The target is an ester cyclase from Roseobacteraceae.

Target sequence: MTGLKPTLAAATLAVAALTAPVLADGHGLAVVERFYTELLTDPAATTPDMVREVVAEDWVTTPTPLGGPGAEGFANTMAAFGQIIPDLEWEAVEILQSGERYIVRGRATGTPVAPFFGIDPPTGNSFDIMSIDIHRVEDGLIVESYHVEEWATAIQQLTAE

Starting binder sequence: DYDDLDSDDLLERLEEIYDLLEEHREFQKNFIKNLEEIVKEYEKDGDGDDDALDALKYLLSEAKADFKQVDRILDIVKEALEEKQ

This is the structural model for those sequences.
Amino acid sequence: MTGLKPTLAAATLAVAALTAPVLADGHGLAVVERFYTELLTDPAATTPDMVREVVAEDWVTTPTPLGGPGAEGFANTMAAFGQIIPDLEWEAVEILQSGERYIVRGRATGTPVAPFFGIDPPTGNSFDIMSIDIHRVEDGLIVESYHVEEWATAIQQLTAE
Amino acid sequence: DYDDLDSDDLLERLEEIYDLLEEHREFQKNFIKNLEEIVKEYEKDGDGDDDALDALKYLLSEAKADFKQVDRILDIVKEALEEKQ
């Protein structure tokens, strides 16, 4: 029983992985939504395996996250954010499709509890800023992302008296 | 619900994102300008806290890198706007 089940399960998994080409329309929006709902909702819990479910193996992010490239680098970046900003919330406010690209207006809020952007010690203030991400989707996976955040606005908010 | 936007609504939302990015670009530009003046003043004093100067230079470097990304993102959004017109 046990030896036969693992063999059957492995074969079933391989077939499922090979037979699930991603259709462009609904799958593109869904995977972009997963980026926020699964990877950014609880940054401290984000693992490289979770990221690999959403992004392609050769995913390119511009700029490269502080933790480095790829799924491992993104997860490292999320882990750092989770330590510095334990209450970080990052959500997609709207997602606009233009061809294979998805332009995402995001909102990020949080209160750093450790040094952040040279602000040391932390001020106890919170930031509430916009982000813009542009994801390109191929075959149901994110293959390329550009991102910019209002970090200068955040610094002003964090240092305001 | 984002999938159901017609062409006019999509164009309006892209224009709004473009405008928000332009506002951020202006803010970032002024932030960099002010930060450059602060670094310059710190360097003139000569006896300043080396750790503070290093932190200010790091922040300036990050702000300049972010500014380049704002321009890149603006170009991509502009391309999307032109494709809708």

All structures here are modeled, and every statement about binding is a prediction drawn from those models rather than a measurement.

## Variant 1

The predicted outcome of Ala55→Asn and Ala80→Leu, both in the binder's second helix, is better engagement of the target. Ala80 only grazes the target's Ser98 and Ile103, whereas the longer leucine packs against both. Asn55 merely brushes target Gly118, so added nonpolar contact at 80 is the likelier cause, though neither change is tested alone. This variant becomes the current lead.

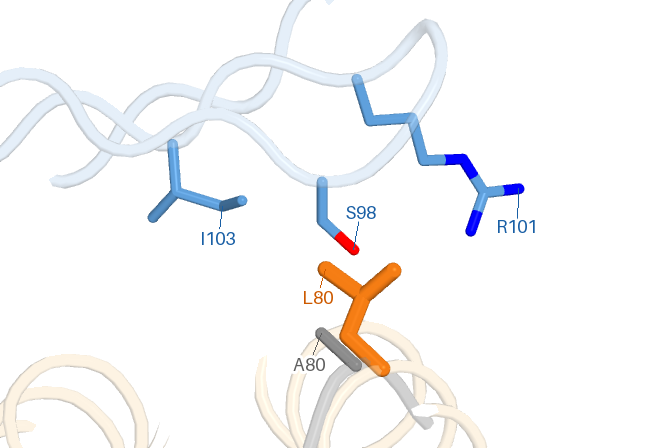
Ala80→Leu beside target Ser98, Arg101 and Ile103, with the old side chain gray, the new one orange and target residues blue. Each close-up shows one of several predicted models, with close polar atoms joined by dashes; a bond that most other predictions lack is treated as absent in the text.

## Variant 2

With Leu10→His, Leu21→Ile, Phe31→Leu and Leu80→Tyr, the binder's modeled hold on the target loosens sharply. In the first helix, His10 adds contact with target Gln97 and Ile21 still meets target Ile132, but the smaller Leu31 no longer reaches target Ile155. Tyr80 keeps leucine's partners, while binder Leu14 loses target Ile103. Thinner hydrophobic packing may be responsible. The current lead stays.

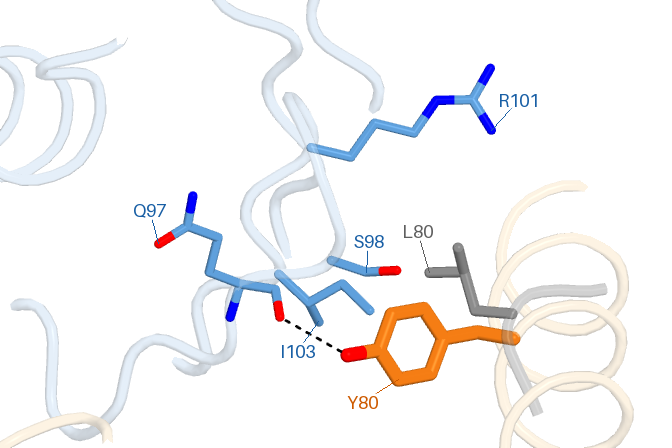
Leu80→Tyr beside target Gln97, Ser98, Arg101 and Ile103.

## Variant 3

Leu14→Met and Leu80→Ile may leave the binder about as potent at binding as the current lead. Met14, in the first helix, covers target Leu96 and Ile103 as leucine does. Ile80 keeps target Ser98 and Ile103 and adds Arg101, which also forms a salt bridge with binder Glu83. Both sites seem to accept similarly sized nonpolar side chains. Neither substitution is kept.

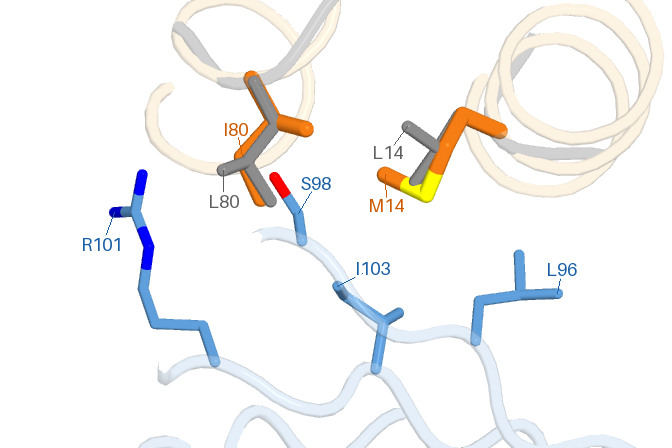
Leu80→Ile and Leu14→Met beside target Leu96, Ser98, Arg101 and Ile103.

## Variant 4

As a result of Arg13→Lys and Phe31→Trp, both in the first helix, predicted affinity is gained. Lys13 preserves the salt bridge to target Glu94 and the packing on Leu96, without arginine's close approach to the target's like-charged Arg105. Trp31 lays a larger ring against the same target residues, Ala152 and Ile155. Less repulsion, more buried surface or both could account for the gain. This is now the current lead.

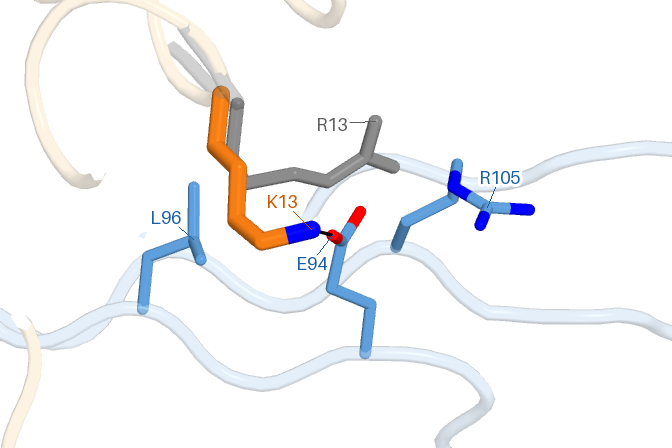
Arg13→Lys beside target Glu94, Leu96 and Arg105.

## Variant 5

Carrying Tyr2→Arg, Leu10→Ile, Leu14→Phe and Leu59→Phe, the binder is impaired in predicted binding relative to the current lead. Position 2, in the opening loop, has no steady contact before or after. Ile10 loses target Leu96, while Phe14 adds target Ser98 and Phe59 reaches beyond target Phe117 to Gly118. The whole pose shifts, suggesting that the larger rings may displace the binder as they find new neighbors. The substitutions are dropped.

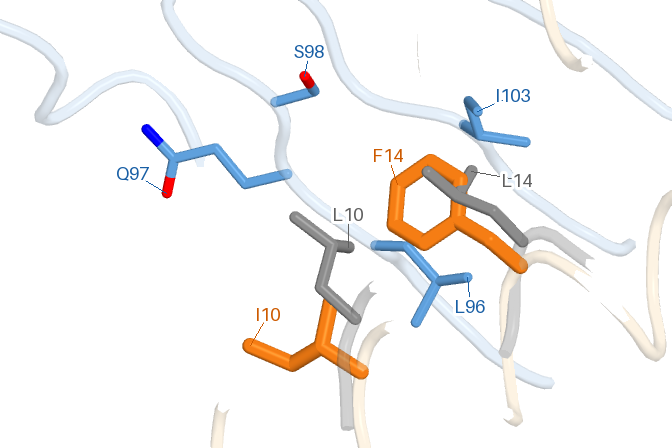
Leu14→Phe and Leu10→Ile beside target Leu96, Gln97, Ser98 and Ile103.

## Variant 6

The computed outcome of Leu20→Tyr and Phe27→Thr, both in the first helix, is a large loss of engagement. Tyr20 keeps target Met130, adds Ile132 and hydrogen-bonds to Glu150. Phe27 lies across the target's helical Ala152, Thr153 and Gln156, whereas the small threonine only skims Thr153. Contacts are both gained and lost, and they do not settle the cause. The current lead is retained.

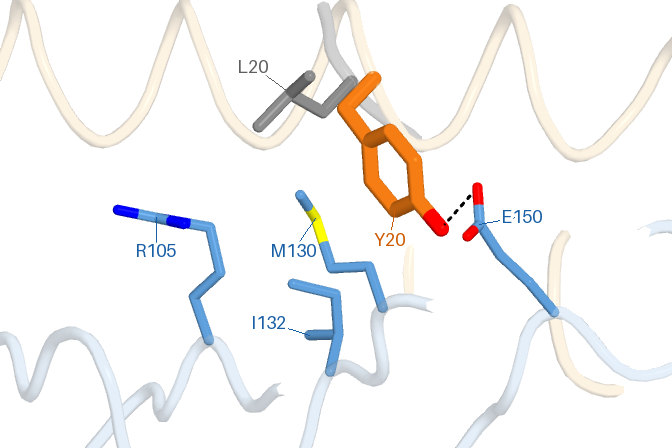
Leu20→Tyr beside target Arg105, Met130, Ile132 and Glu150.

## Variant 7

With Leu21→Phe and His24→Asn, the predicted hold loosens greatly. Phe21 extends from target Ile132 to Val148, and Asn24 adds a hydrogen bond to target Glu150, which histidine simply packs against. The contacts do not explain the decline, although a rigid ring may fit poorly at 21, and a new hydrogen bond must repay the cost of shedding water. Neither change is kept.

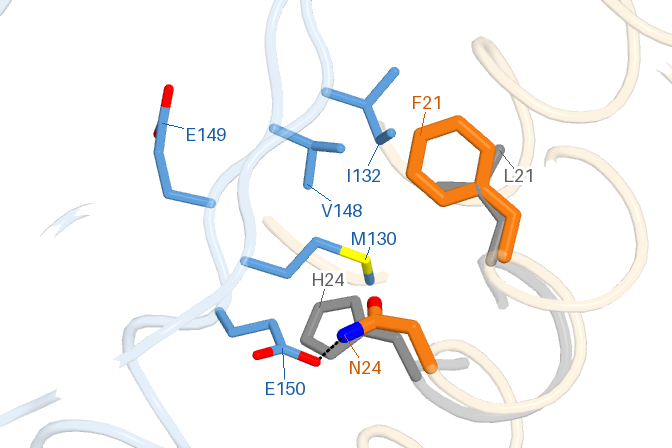
Leu21→Phe and His24→Asn beside target Met130, Ile132, Val148, Glu149 and Glu150.

## Variant 8

Lys13→Met, Asp66→Phe, Glu79→Leu and Leu80→Glu may render the binder far less potent at binding than the current lead. The model cannot place it reliably, so its new contacts are unknown. Met13 cannot form a salt bridge with target Glu94, and Glu80 puts a charge where leucine meets target Ile103. The replaced Asp66 and Glu79 make only glancing contacts. Blame cannot be apportioned, and the current lead stands.

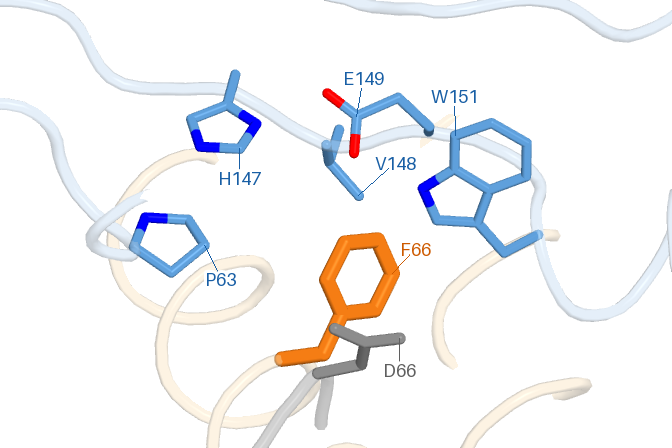
Asp66→Phe beside target Pro63, His147, Val148, Glu149 and Trp151.

## Variant 9

As a result of Leu21→Val, His24→Lys, Gln69→Met and Ile73→Tyr, much predicted affinity is lost, and no trustworthy pose emerges. In the current lead, Leu21 meets target Ile132, His24 meets Glu150, Gln69 meets Pro63 and Val148, and Ile73 rests on the target strand from Tyr146 to Val148. Changing size or polarity at all these neighboring sites plausibly spoils the fit. The variant is set aside.

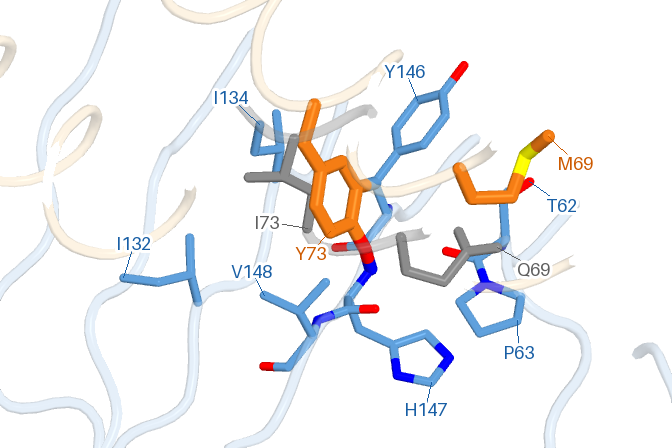
Ile73→Tyr and Gln69→Met beside target Thr62, Pro63, Ile132, Ile134, Tyr146, His147 and Val148.

## Variant 10

Carrying Tyr2→Glu and Asp3→Glu, the binder is essentially unchanged in predicted binding. Neither loop position contacts the target steadily before or after, which probably explains the indifference. The current lead remains.

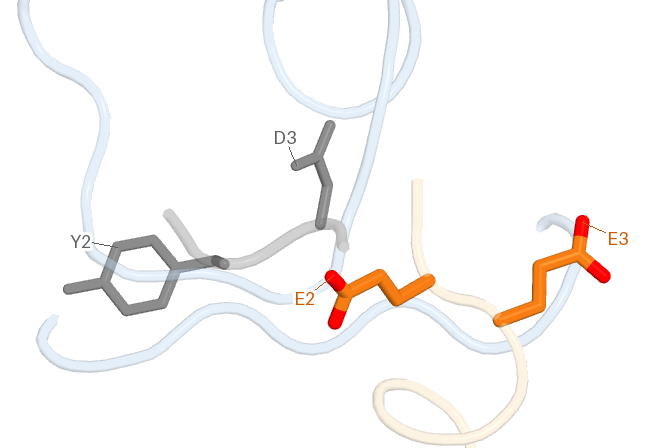
Tyr2→Glu and Asp3→Glu, with the old binder laid onto the new pose and no target residue near enough to draw.

## Variant 11

The predicted outcome of Leu21→Tyr and Trp31→Gln is a large loss of engagement, with no dependable pose. Tyrosine brings bulk and a hydroxyl to the site facing target Ile132, while glutamine replaces the ring covering target Ala152 and Ile155. Either could be a poor match for these nonpolar surfaces. Both are discarded.

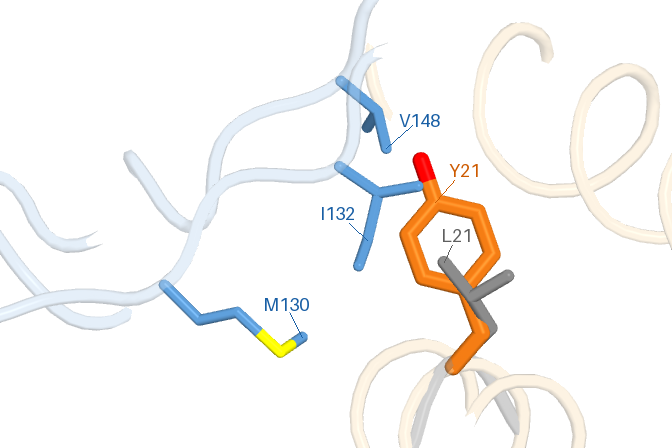
Leu21→Tyr, laid onto the earlier design's pose, beside target Met130, Ile132 and Val148.

## Variant 12

With Phe27→Trp, Gln28→Glu, Asp66→Tyr and Leu80→Met, the modeled hold loosens considerably. Trp27 keeps target Gln156 but loses Ala152 and Thr153, and Glu28 brings a negative charge near target Glu149. Met80 trades target Ser98 for Arg101, and binder Leu14 loses target Ile103. Tyr66 packs on target Val148 and hydrogen-bonds to the Glu149 backbone, apparently without offsetting the other changes. The current lead is unchanged.

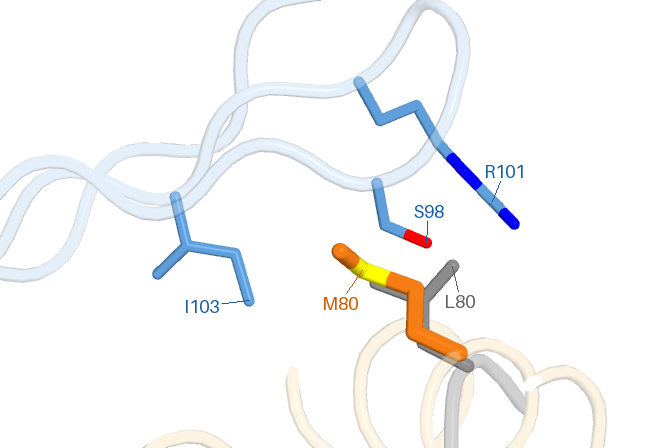
Leu80→Met beside target Ser98, Arg101 and Ile103.

## Variant 13

His24→Met, Phe27→Thr, Asp45→Ala and Glu62→Gln may render the binder more potent at binding than the current lead. The flexible, nonpolar Met24 keeps target Glu150 and also reaches Val148. Binder Gln69 gains hydrogen bonds to the backbone of target Thr62 and His147. Positions 45 and 62 of the binder make no steady contact, though removing their negative charges could suit an acidic target.

Thr27 gives up phenylalanine's packing just as in variant 6, so that packing appears dispensable in this setting. Met24 is a plausible but unisolated source of the gain. All four substitutions pass into the new current lead.

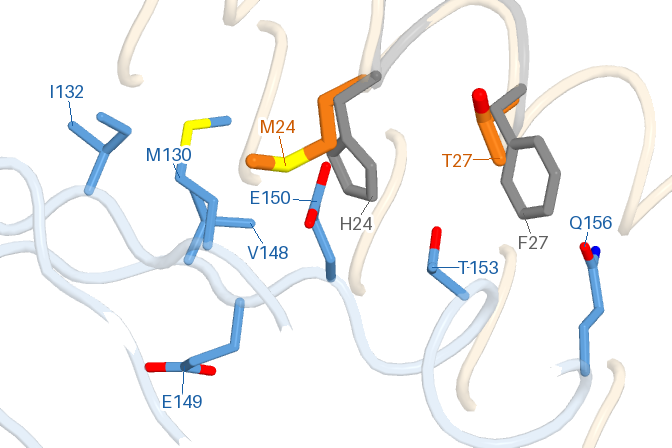
His24→Met and Phe27→Thr beside target Met130, Ile132, Val148, Glu149, Glu150, Thr153 and Gln156.

## Variant 14

As a result of Gln69→Tyr and Val70→Ile, both in the second helix, predicted affinity is neither clearly gained nor lost. Tyr69 packs on target Thr62 and Pro63 but gives up glutamine's backbone hydrogen bonds and its contact with Val148. The larger Ile70 now packs on that valine, so the changes may offset each other. Neither is carried forward.

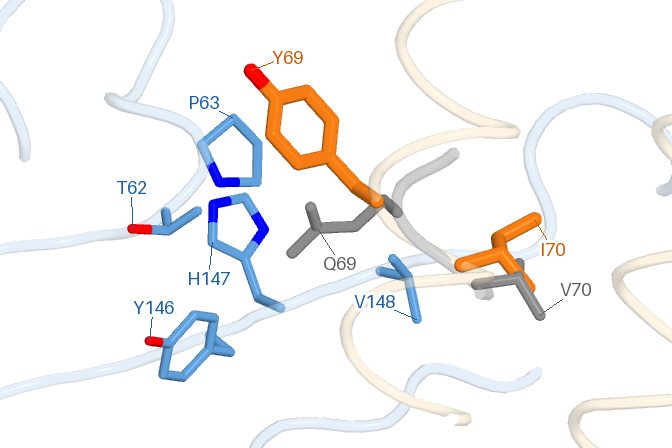
Gln69→Tyr and Val70→Ile beside target Thr62, Pro63, Tyr146, His147 and Val148.

## Variant 15

Carrying Leu20→Tyr and Lys84→Leu, the binder is about level with the current lead in predicted binding. Tyr20 packs on target Met130 and Arg105, while Leu84 forfeits lysine's hydrogen bond to target Ser98. Tyr20 and Thr27 coexist here without the penalty of variant 6, where the tyrosine meets target Glu150 instead. Their effect seems to depend on the surroundings, perhaps on binder residue 24. The current lead stays.

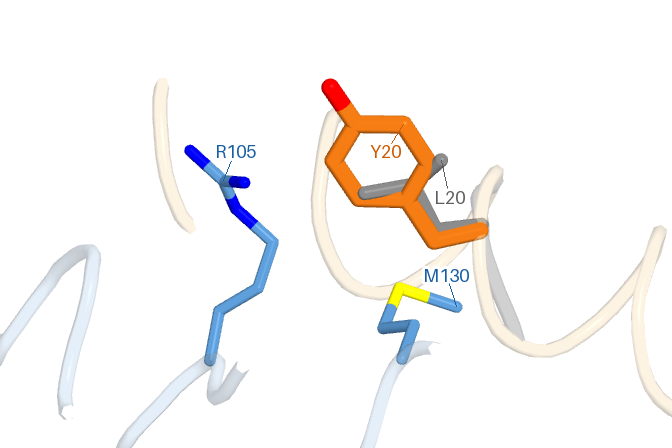
Leu20→Tyr beside target Arg105 and Met130.

## Variant 16

The computed outcome of Lys13→Asn and Trp31→Met is a steep loss of engagement. Asn13 keeps target Leu96 but loses the salt bridge to Glu94. Met31 still meets target Ala152 and Ile155, though with a much slimmer side chain, and binder Leu80 slips off target Ser98. The missing charge or the missing ring could be responsible. The variant is not kept.

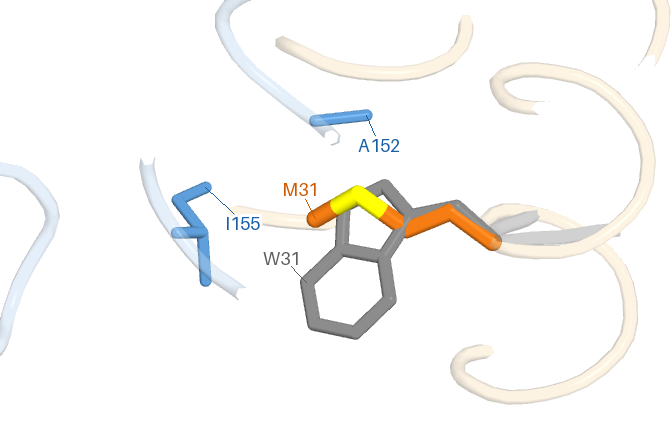
Trp31→Met beside target Ala152 and Ile155, with the old binder laid onto the new pose.

## Variant 17

With Lys13→Gln and Gln28→Thr, the predicted hold is about the same. Gln13 keeps target Leu96 without bridging to Glu94, and residue 28 only grazes target Ala152 in either form. The salt bridge therefore looks dispensable, which points to Trp31→Met as the likelier cause of the decline in variant 16. The current lead stands.

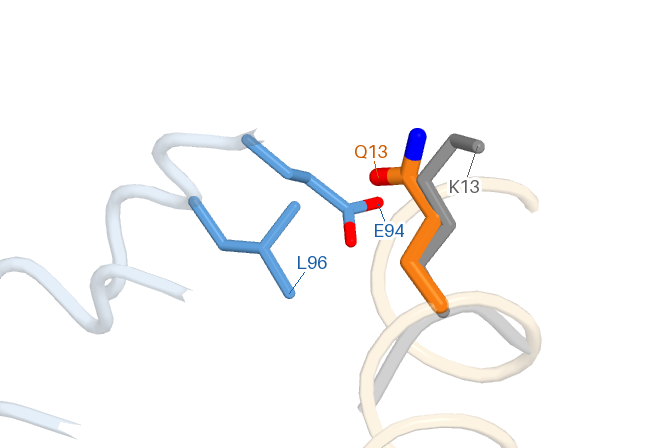
Lys13→Gln beside target Glu94 and Leu96.

## The final design

The best design is variant 13, with a confidently modeled interface and far better predicted binding than the start. It carries Arg13→Lys, His24→Met, Phe27→Thr, Phe31→Trp, Asp45→Ala, Ala55→Asn, Glu62→Gln and Ala80→Leu.

Final sequence: DYDDLDSDDLLEKLEEIYDLLEEMRETQKNWIKNLEEIVKEYEKAGDGDDDALDNLKYLLSQAKADFKQVDRILDIVKELLEEKQ

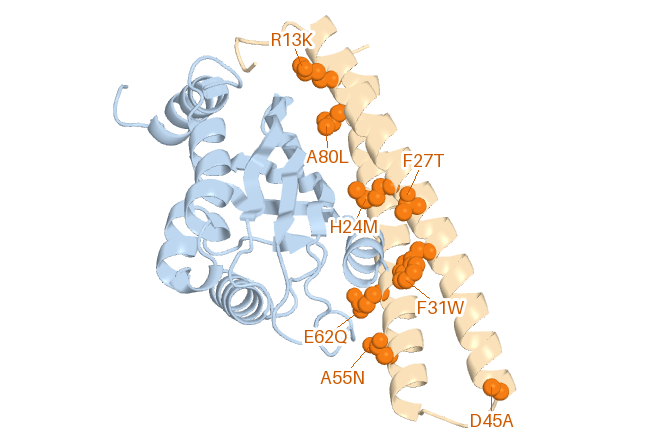
The final complex, with the target pale blue, the binder pale orange and side chains that differ from the start as orange spheres.

## What the target wants

The predictions favor two helices laying mostly nonpolar side chains across the target's strands, although substitutions always come in groups and individual preferences are inferred. In the first helix, they favor leucine or methionine at 14 against target Leu96 and Ile103, leucine at 21 against Ile132, methionine at 24 against Val148 and Glu150, and a large aromatic ring at 31 against Ala152 and Ile155. Lysine or glutamine serves at 13.

In the second helix, they favor retaining Ile73 and Ile76 against target Ile134 and Tyr146, with leucine or isoleucine at 80 against Ser98 and Ile103. Binder Gln69 offers backbone hydrogen bonds, though tyrosine there is tolerated alongside Ile70. Binder positions 2 and 3 matter little.

The predictions argue against replacing binder Leu21, losing the ring at 31, or placing tyrosine, glutamate or methionine at 80, since every variant doing so fares far worse. They also favor a good overall fit above any extra hydrogen bond or salt bridge.